Researcher: The target is a bacterial ABM domain-containing protein.

Target sequence: MIRLRGHMICTTADECAAVLAHVAEHTRLSRAEPGCLSFEVTPTDDPMMFEVMETFRSRDDFNAHQTRTRASRWFEATRNVLRDFRVEDLRN

Starting minibinder: SKIVKQRIKKIKELAAKPKPKYREVVNFLQLSKILIRNPEEVEEKYLKELLGYLKIMLKKAKAQPSISEEVVEILEDFIERAKELIKEKKANQ

This is the structural model for those sequences.
Amino acid sequence: MIRLRGHMICTTADECAAVLAHVAEHTRLSRAEPGCLSFEVTPTDDPMMFEVMETFRSRDDFNAHQTRTRASRWFEATRNVLRDFRVEDLRN
Amino acid sequence: SKIVKQRIKKIKELAAKPKPKYREVVNFLQLSKILIRNPEEVEEKYLKELLGYLKIMLKKAKAQPSISEEVVEILEDFIERAKELIKEKKANQ
Repeated sequence: MIRLRGHMICTTADECAAVLAHVAEHTRLSRAEPGCLSFEVTPTDDPMMFEVMETFRSRDDFNAHQTRTRASRWFEATRNVLRDFRVEDLRN
Repeated sequence: SKIVKQRIKKIKELAAKPKPKYREVVNFLQLSKILIRNPEEVEEKYLKELLGYLKIMLKKAKAQPSISEEVVEILEDFIERAKELIKEKKANQ
């Protein structure tokens, strides 16, 4: 099981608006992927920061998700948002 | 230039913290990114100050296990961008 967790860090109001405008569709598409076990992008008490938590059945499923994400409208609209993510393999 | 001076002052304050918390590092990155992405509004002297503060924060980030490698990589990228912008300012005299 692969877990991605961390923060998306917006710098401007336009960056926050792009996250809010596109996050629902990205969440729906991610949760529809065969190997996606969980997917959340949630606000924090800082309006410029979003908490990200994702889990995938396998490394291959995670890699497929990353490939689709990099080609998505979500990534295009939020490309400049700073991403502080850690990826962990939760085997055992 | 008043707003640039205010941002540099805050960047200096954040870089001066001996053990900055995660949110202080985040705020430092946000302020630095604004200057790097709007370089035509930033005088060469402030870019040189920013470069110095970026190097200070990088050293502190590397010393703190709670700070991710991703944050260290962002700081390294900002340092290279600041160096490039300073070269561009000198070339345009």

Modeller: All structures and outcomes here are computed predictions, so experiments might show something different.

Researcher: Could editing the binder's Gln30 to Ser and Ile74 to Val boost its affinity?

Modeller: No, predicted binding drops sharply. Gln30, in helix 2, lies against the target's Ile9 and Thr11 and hydrogen-bonds to its Cys10 backbone, while Ile74, in helix 4, grazes target Leu82 and Arg83. The variant has no reliable placement. Serine may be too short to reach that backbone, though the edits aren't separated.

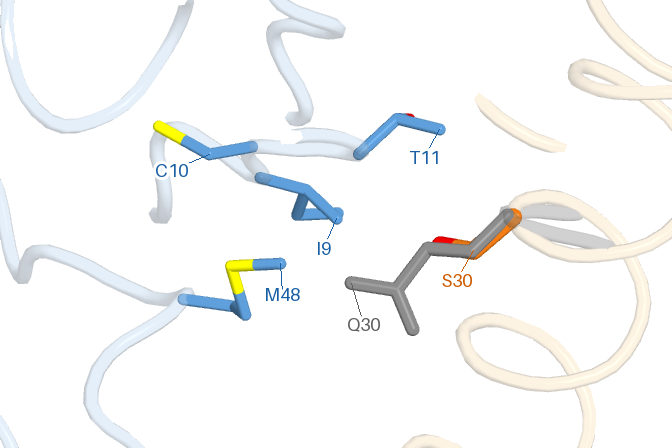
Gln30 to Ser, overlaid on the earlier pose, with the old side chain gray, the new one orange, and target Ile9, Cys10, Thr11 and Met48 blue. Throughout, dashed lines are the polar contacts of just the one model drawn; the discussion ignores those that don't recur across predictions.

Researcher: I need a binder at least as good as the working design, still the starting sequence. Does Ser66 to Asp with Val71 to Lys clear that bar?

Modeller: No, it is predicted to fall far short. The binder's loop residue Ser66 hydrogen-bonds through its backbone to target Arg86, and Val71 in helix 4 rests against target Asp84. Both edits add charge, but without a dependable bound structure I can't say which is responsible.

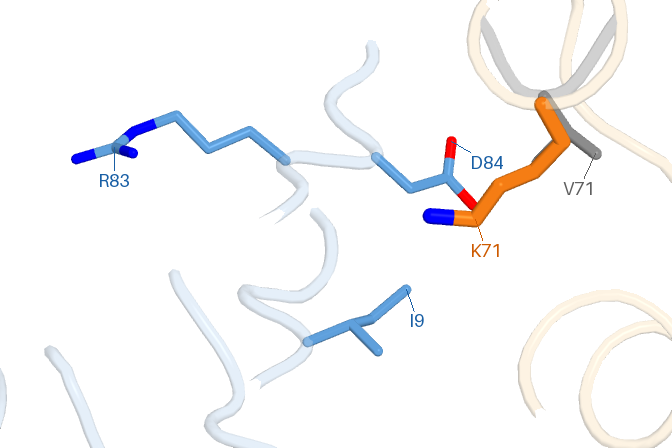
Val71 to Lys, overlaid on the earlier pose beside target Ile9, Arg83 and Asp84.

Researcher: How do Tyr22 to Phe, Arg23 to Lys, Gln30 to Lys and Lys33 to Arg, all in helix 2, affect the bound state?

Modeller: The modelled complex is greatly destabilised, with no clear arrangement. Phenylalanine lacks the hydroxyl with which Tyr22 bonds to target Asp84. Also at stake are Gln30's backbone bond and the salt bridges from Arg23 to target Asp45 and Lys33 to target Glu15. Any of these could contribute.

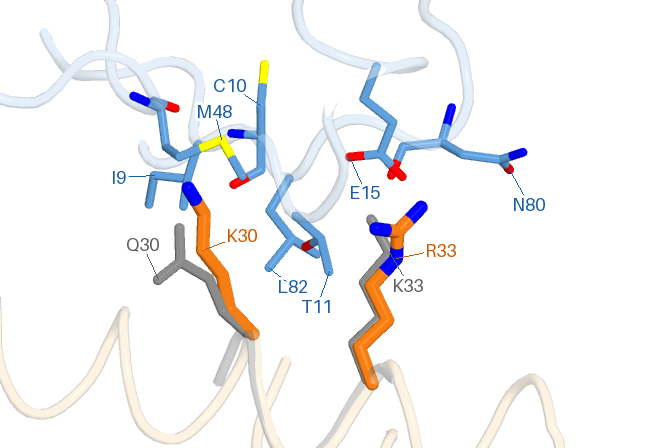
Gln30 to Lys and Lys33 to Arg, overlaid on the earlier pose near target Cys10, Thr11, Glu15 and Asn80.

Researcher: Is Ile67 to Tyr harmful or helpful?

Modeller: Very harmful, the predictions suggest. Ile67 sits in the binder's loop and only brushes target Arg86, yet the variant can't be placed with confidence. So slight a contact doesn't explain the loss; perhaps the ring distorts the loop.

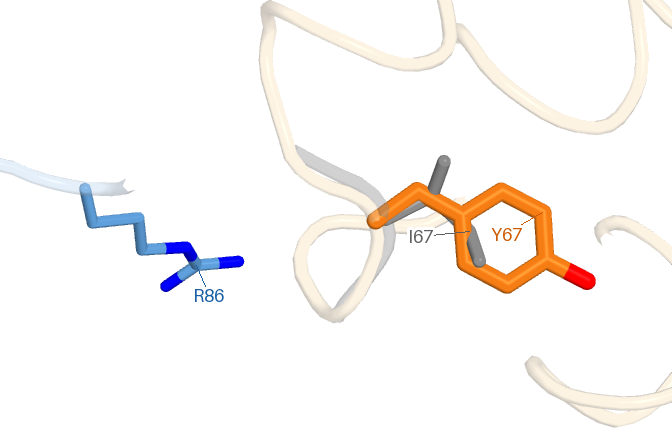
Ile67 to Tyr, overlaid on the earlier pose beside target Arg86.

Researcher: Could Arg23 to Gln, Arg37 to Asp, Ala61 to Val and Val71 to Ile together strengthen binding?

Modeller: No, binding is expected to weaken greatly. Glutamine can't keep Arg23's salt bridge to target Asp45, and Asp37 reverses the charge of a helix 2 residue that touches target Asn80. Ala61, in helix 3, has no lasting target contact, while Val71 meets target Asp84. No trustworthy complex emerges to apportion the loss.

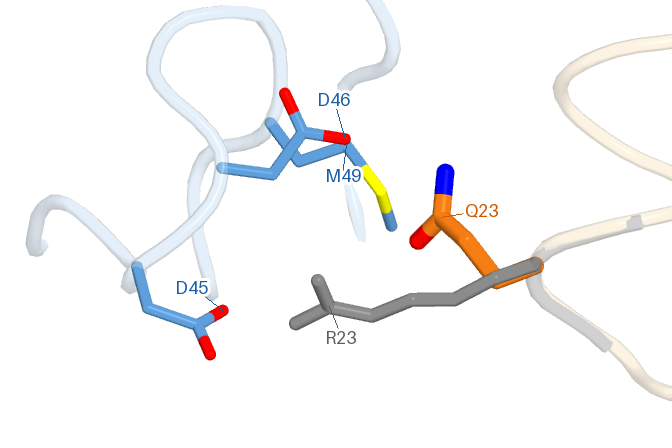
Arg23 to Gln, overlaid on the earlier pose near target Asp45, Asp46 and Met49.

Researcher: Does Val71 to Ile alone at least match the working design?

Modeller: Yes, it surpasses it in the predictions and is carried forward. Isoleucine leans on target Asp84 as valine does, although the binder's Glu70 loses its packing there. The extra carbon may fill the space better. This also suggests that the previous trial's loss involves its other edits.

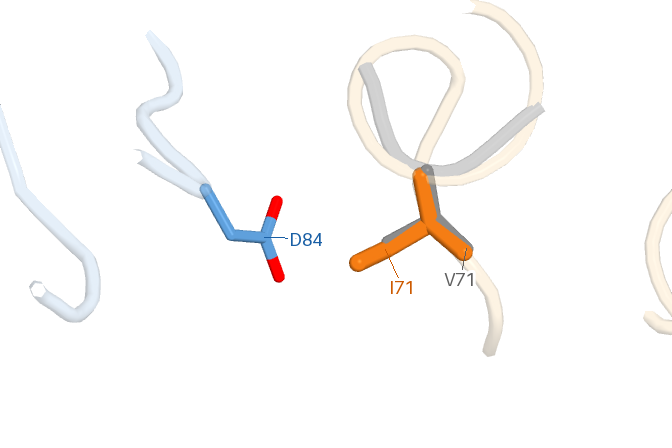
Val71 to Ile beside target Asp84.

Researcher: What is the impact on the bound state of Gln30 to Met, Lys33 to Phe, Arg37 to Ala and Ile67 to Phe?

Modeller: It is predicted to be severely destabilised, with no credible docking. The new side chains can't reproduce Gln30's bond to target Cys10, Lys33's salt bridge to target Glu15, or the hydrogen bonds from Lys33 and Arg37 to target Asn80. Stripping out that polar network is a plausible cause, though the ring in the loop may contribute.

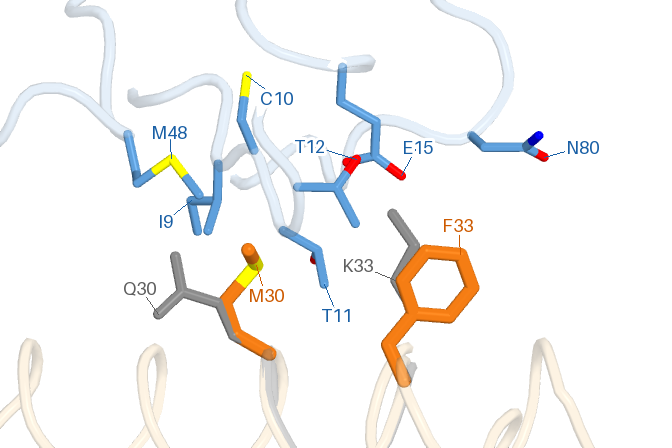
Lys33 to Phe and Gln30 to Met, overlaid on the earlier pose near target Cys10, Thr11, Glu15 and Asn80.

Researcher: Does Ser68 to Arg help or harm?

Modeller: It harms predicted binding badly. Ser68, in the binder's loop, hydrogen-bonds to target Asp84. Arginine might seem a natural partner for that acid, but the variant finds no settled position. The site probably suits a short hydrogen-bonding group.

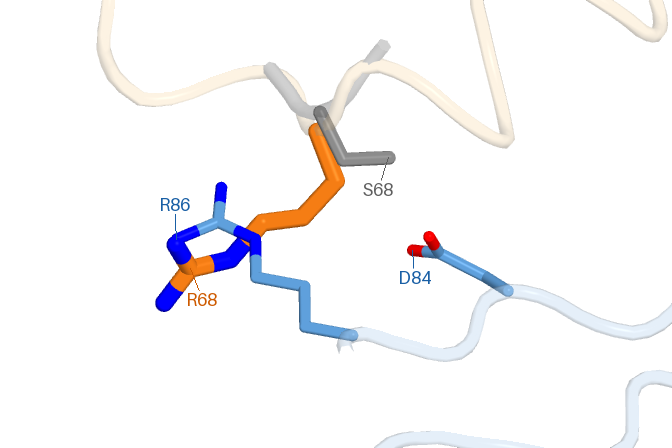
Ser68 to Arg, overlaid on the earlier pose beside target Asp84 and Arg86.

Researcher: Could Gln30 to Phe raise affinity?

Modeller: No, computed affinity falls steeply, and the binding geometry becomes uncertain. A ring could in principle cover target Ile9 and Thr11, but it can't replace glutamine's hydrogen bond to the Cys10 backbone. As this edit stands alone, I infer that the bond, a flexible shape, or both matter here.

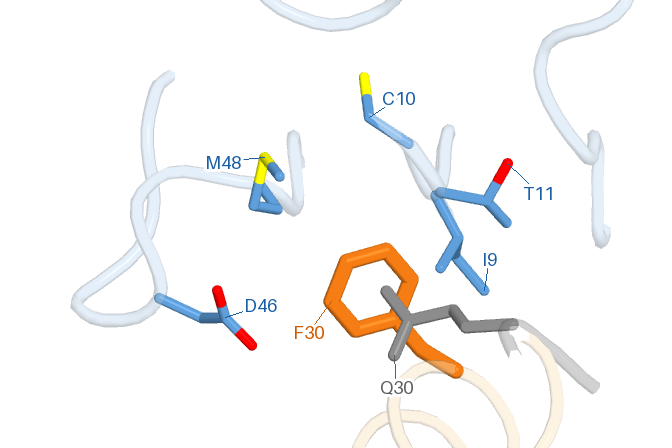
Gln30 to Phe among target Ile9, Cys10, Thr11, Asp46 and Met48.

Researcher: Is Arg37 to Lys with Glu70 to Asp at least as good as the working design?

Modeller: Yes, it is predicted to be about level, though neither edit is kept. Lys37 only skims target Asn80, where arginine makes a hydrogen bond, and binder Gln30 loses its packing against target Thr11. In helix 4, Asp70 trades packing on target Phe85 for a bond to its backbone, while staying near the like-charged target Asp84. Gains and losses may cancel.

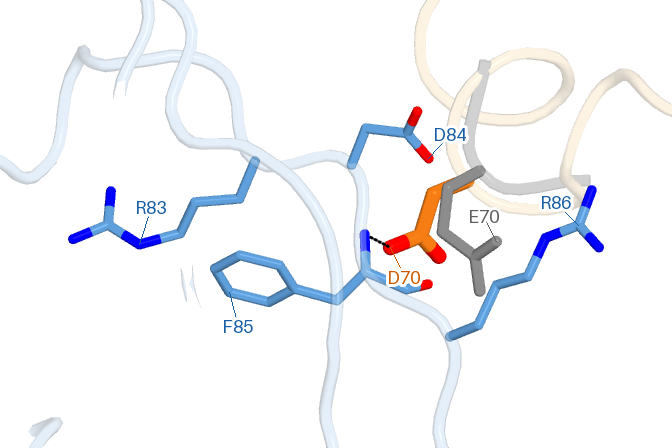
Glu70 to Asp beside target Arg83, Asp84, Phe85 and Arg86.

Researcher: How would you characterise the effect of Ser68 to Trp on the bound state?

Modeller: The predicted complex is strongly destabilised and has no well-defined geometry. The hydroxyl that bonds to target Asp84 gives way to a bulky ring system. Since arginine also fares poorly, size or the missing bond seems a likelier cause than charge.

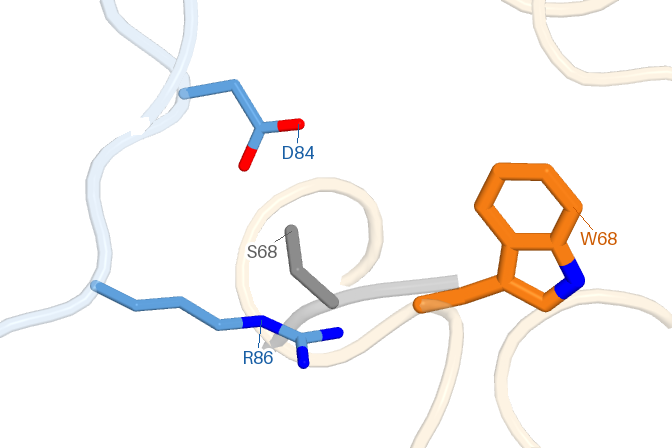
Ser68 to Trp, overlaid on the earlier pose beside target Asp84 and Arg86.

Researcher: Is Arg23 to Lys with Ile34 to Leu harmful or helpful?

Modeller: Helpful, according to the predictions, so both join Ile71 in the working design. Arg23 pairs with target Asp45 and touches Met49, whereas Lys23 pairs with Asp46 in the same acidic target loop. Leu34, in helix 2, keeps isoleucine's contact with target Thr11. The gain could come from the shifted salt bridge or a better fit of leucine.

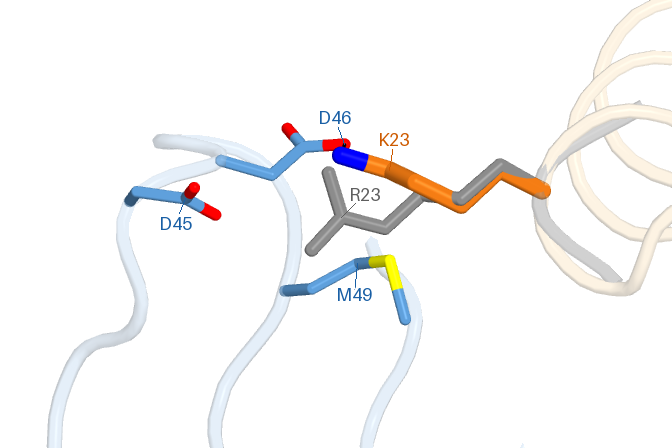
Arg23 to Lys near target Asp45, Asp46 and Met49.

Researcher: Could Val26 to Met with Gln30 to Leu tighten binding?

Modeller: No, modelled binding is far weaker, with no convincing placement. Val26, in helix 2, nestles against the target's strand residues Ile9 and Met49, where methionine may be too long. Leu30 also gives up the hydrogen bond to target Cys10, so either edit could be responsible.

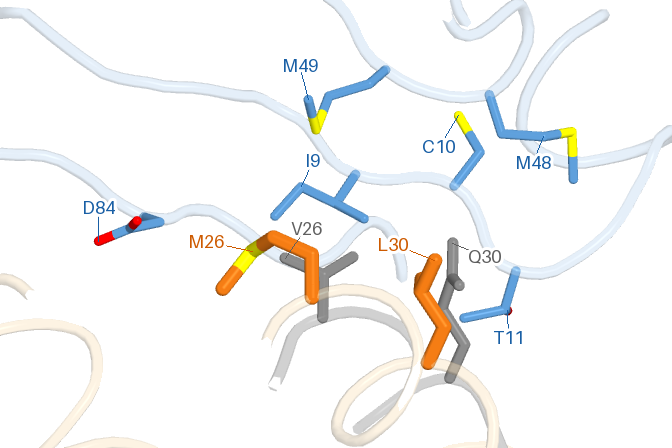
Gln30 to Leu and Val26 to Met near target Ile9, Cys10, Thr11 and Met49.

Researcher: Does Gln30 to Val with Ser68 to Tyr measure up to the working design?

Modeller: No, the prediction puts it far below and leaves its docking unresolved. Valine's side chain can't bond to the target's Cys10 backbone. Tyrosine retains a hydroxyl, but probably holds it too far out to mimic serine at target Asp84.

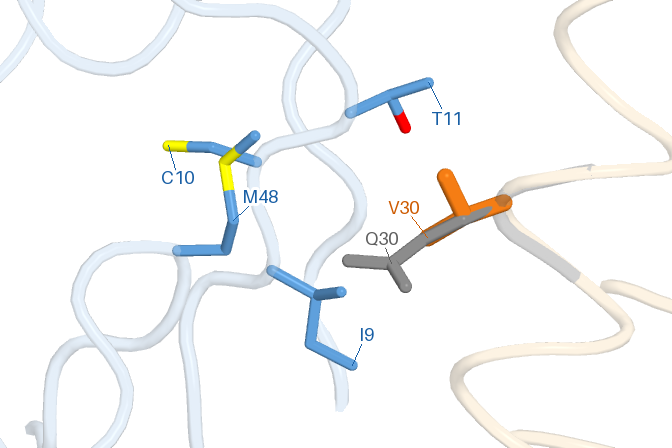
Gln30 to Val, overlaid on the earlier pose near target Ile9, Cys10, Thr11 and Met48.

Researcher: With Lys23 and Leu34 now in the binder, what does Ser68 to Trp do to the bound state?

Modeller: It is again heavily destabilised in the prediction, without a reliable structure. Ser68 still bonds to target Asp84 in the working design, and the helix 2 edits apparently can't make up for replacing it with tryptophan.

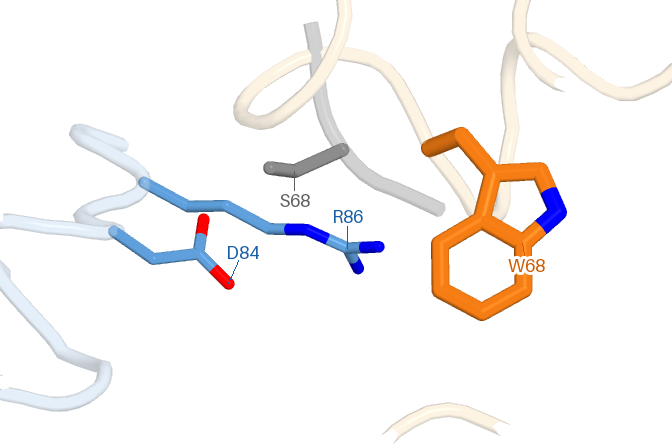
Ser68 to Trp, superimposed on the earlier pose with target Asp84 and Arg86.

Researcher: Are Lys23 to Gln and Phe78 to Leu together helpful or harmful?

Modeller: Very harmful to predicted binding. Gln23 still reaches target Asp46, but with a hydrogen bond in place of a salt bridge. In helix 4, Leu78 loses phenylalanine's light touch on target Leu82, and binder Gln30 no longer rests on target Thr11. Weaker charge attraction and lost packing may both count.

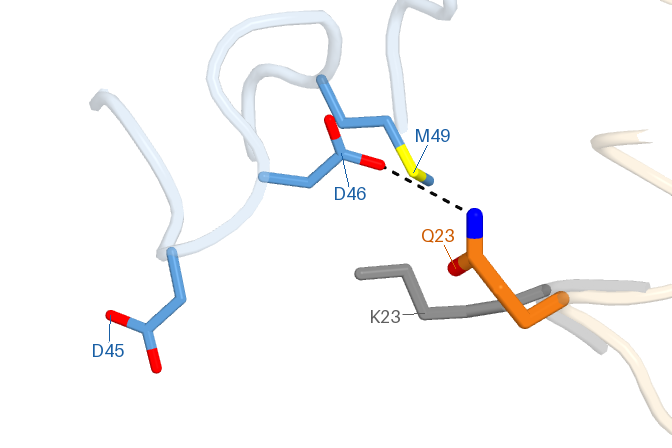
Lys23 to Gln near target Asp45, Asp46 and Met49.

Researcher: Could Gln30 to Arg, Arg37 to Asp, Ser66 to Lys and Glu70 to Ser boost affinity?

Modeller: Yes, predicted binding improves, and all four enter the working design. Arg30 preserves glutamine's contacts with target Ile9, Thr11 and the Cys10 backbone. It also lies against target Met48, bonds to that residue's backbone and forms a salt bridge with Asp46, which binder Lys23 relinquishes.

Ser70 removes a negative charge beside target Asp84, still touches it, and bonds to the target's Phe85 backbone. Lys66 makes a backbone hydrogen bond to target Arg86, which Ser66 by now only grazes, and binder Tyr22 gains packing on target His7 and Met49. Asp37 looks less favourable, leaving target Asn80 and sitting near the like-charged Glu15. No single edit can take the credit.

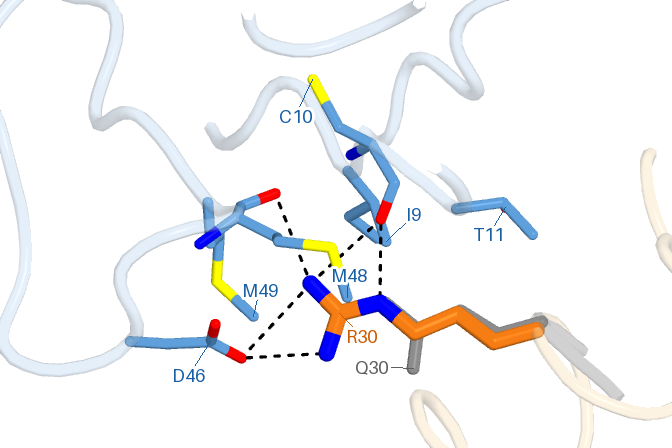
Gln30 to Arg among target Ile9, Cys10, Thr11, Asp46, Met48 and Met49.

Researcher: Does Ser70 to Lys clear the bar set by this working design?

Modeller: No, it is predicted to fall far short, and the binder docks differently. Ser70 meets target Asp84 and Phe85, whereas Lys70 lies against target Thr44 and Met49 and pairs with Glu51. That salt bridge belongs to another arrangement, so it doesn't simply add to the existing interface. Lysine may fit the original site poorly.

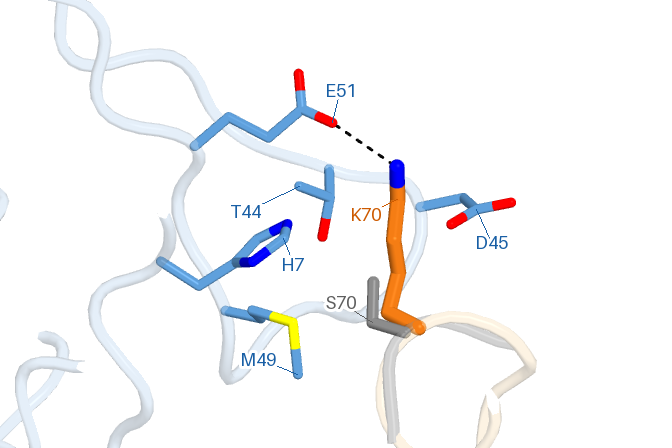
Ser70 to Lys, with the old binder overlaid on the new pose, near target Thr44, Met49 and Glu51.

Researcher: Which design ranks highest overall?

Modeller: The one carrying Arg23 to Lys, Gln30 to Arg, Ile34 to Leu, Arg37 to Asp, Ser66 to Lys, Glu70 to Ser and Val71 to Ile. It is predicted to bind far better than the start, with a confidently modelled interface.

Its sequence: SKIVKQRIKKIKELAAKPKPKYKEVVNFLRLSKLLIDNPEEVEEKYLKELLGYLKIMLKKAKAQPKISESIVEILEDFIERAKELIKEKKANQ

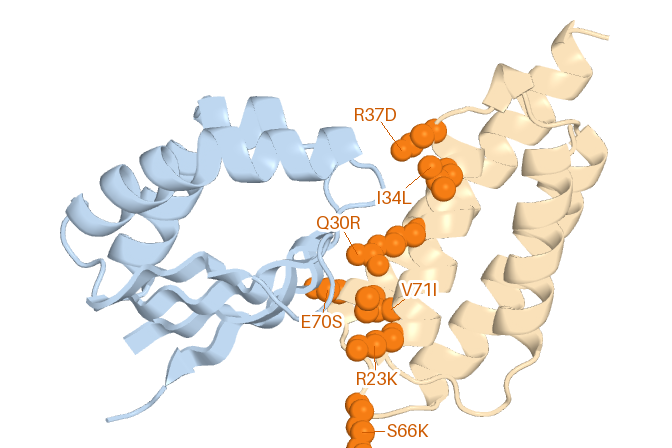
The whole final complex, with the target pale blue, the binder pale orange and side chains that differ from the start as orange spheres.

Researcher: What does this target want from a binder?

Modeller: Along binder helix 2, the predictions favour a long hydrogen-bond donor at 30, glutamine or, in the best design, arginine, reaching the target's Cys10 backbone while covering Ile9 and Thr11. They favour positive residues at 23, which pairs with target Asp45 in the final complex, and at 33, facing target Glu15. Tyr22 bonds to target His7 and Asp84, while Val26 and Leu34 supply aliphatic packing. Apart from 30, these positions change only in combinations, so their preferences are less certain.

Along the target strand from Leu82 to Arg86, the predictions favour small polar binder residues at 68 and 70 and isoleucine at 71, with Ile74 and Phe78 against target Leu82. They argue against bulk at 68, tyrosine at 67, lysine at 70 and nonpolar side chains at 30.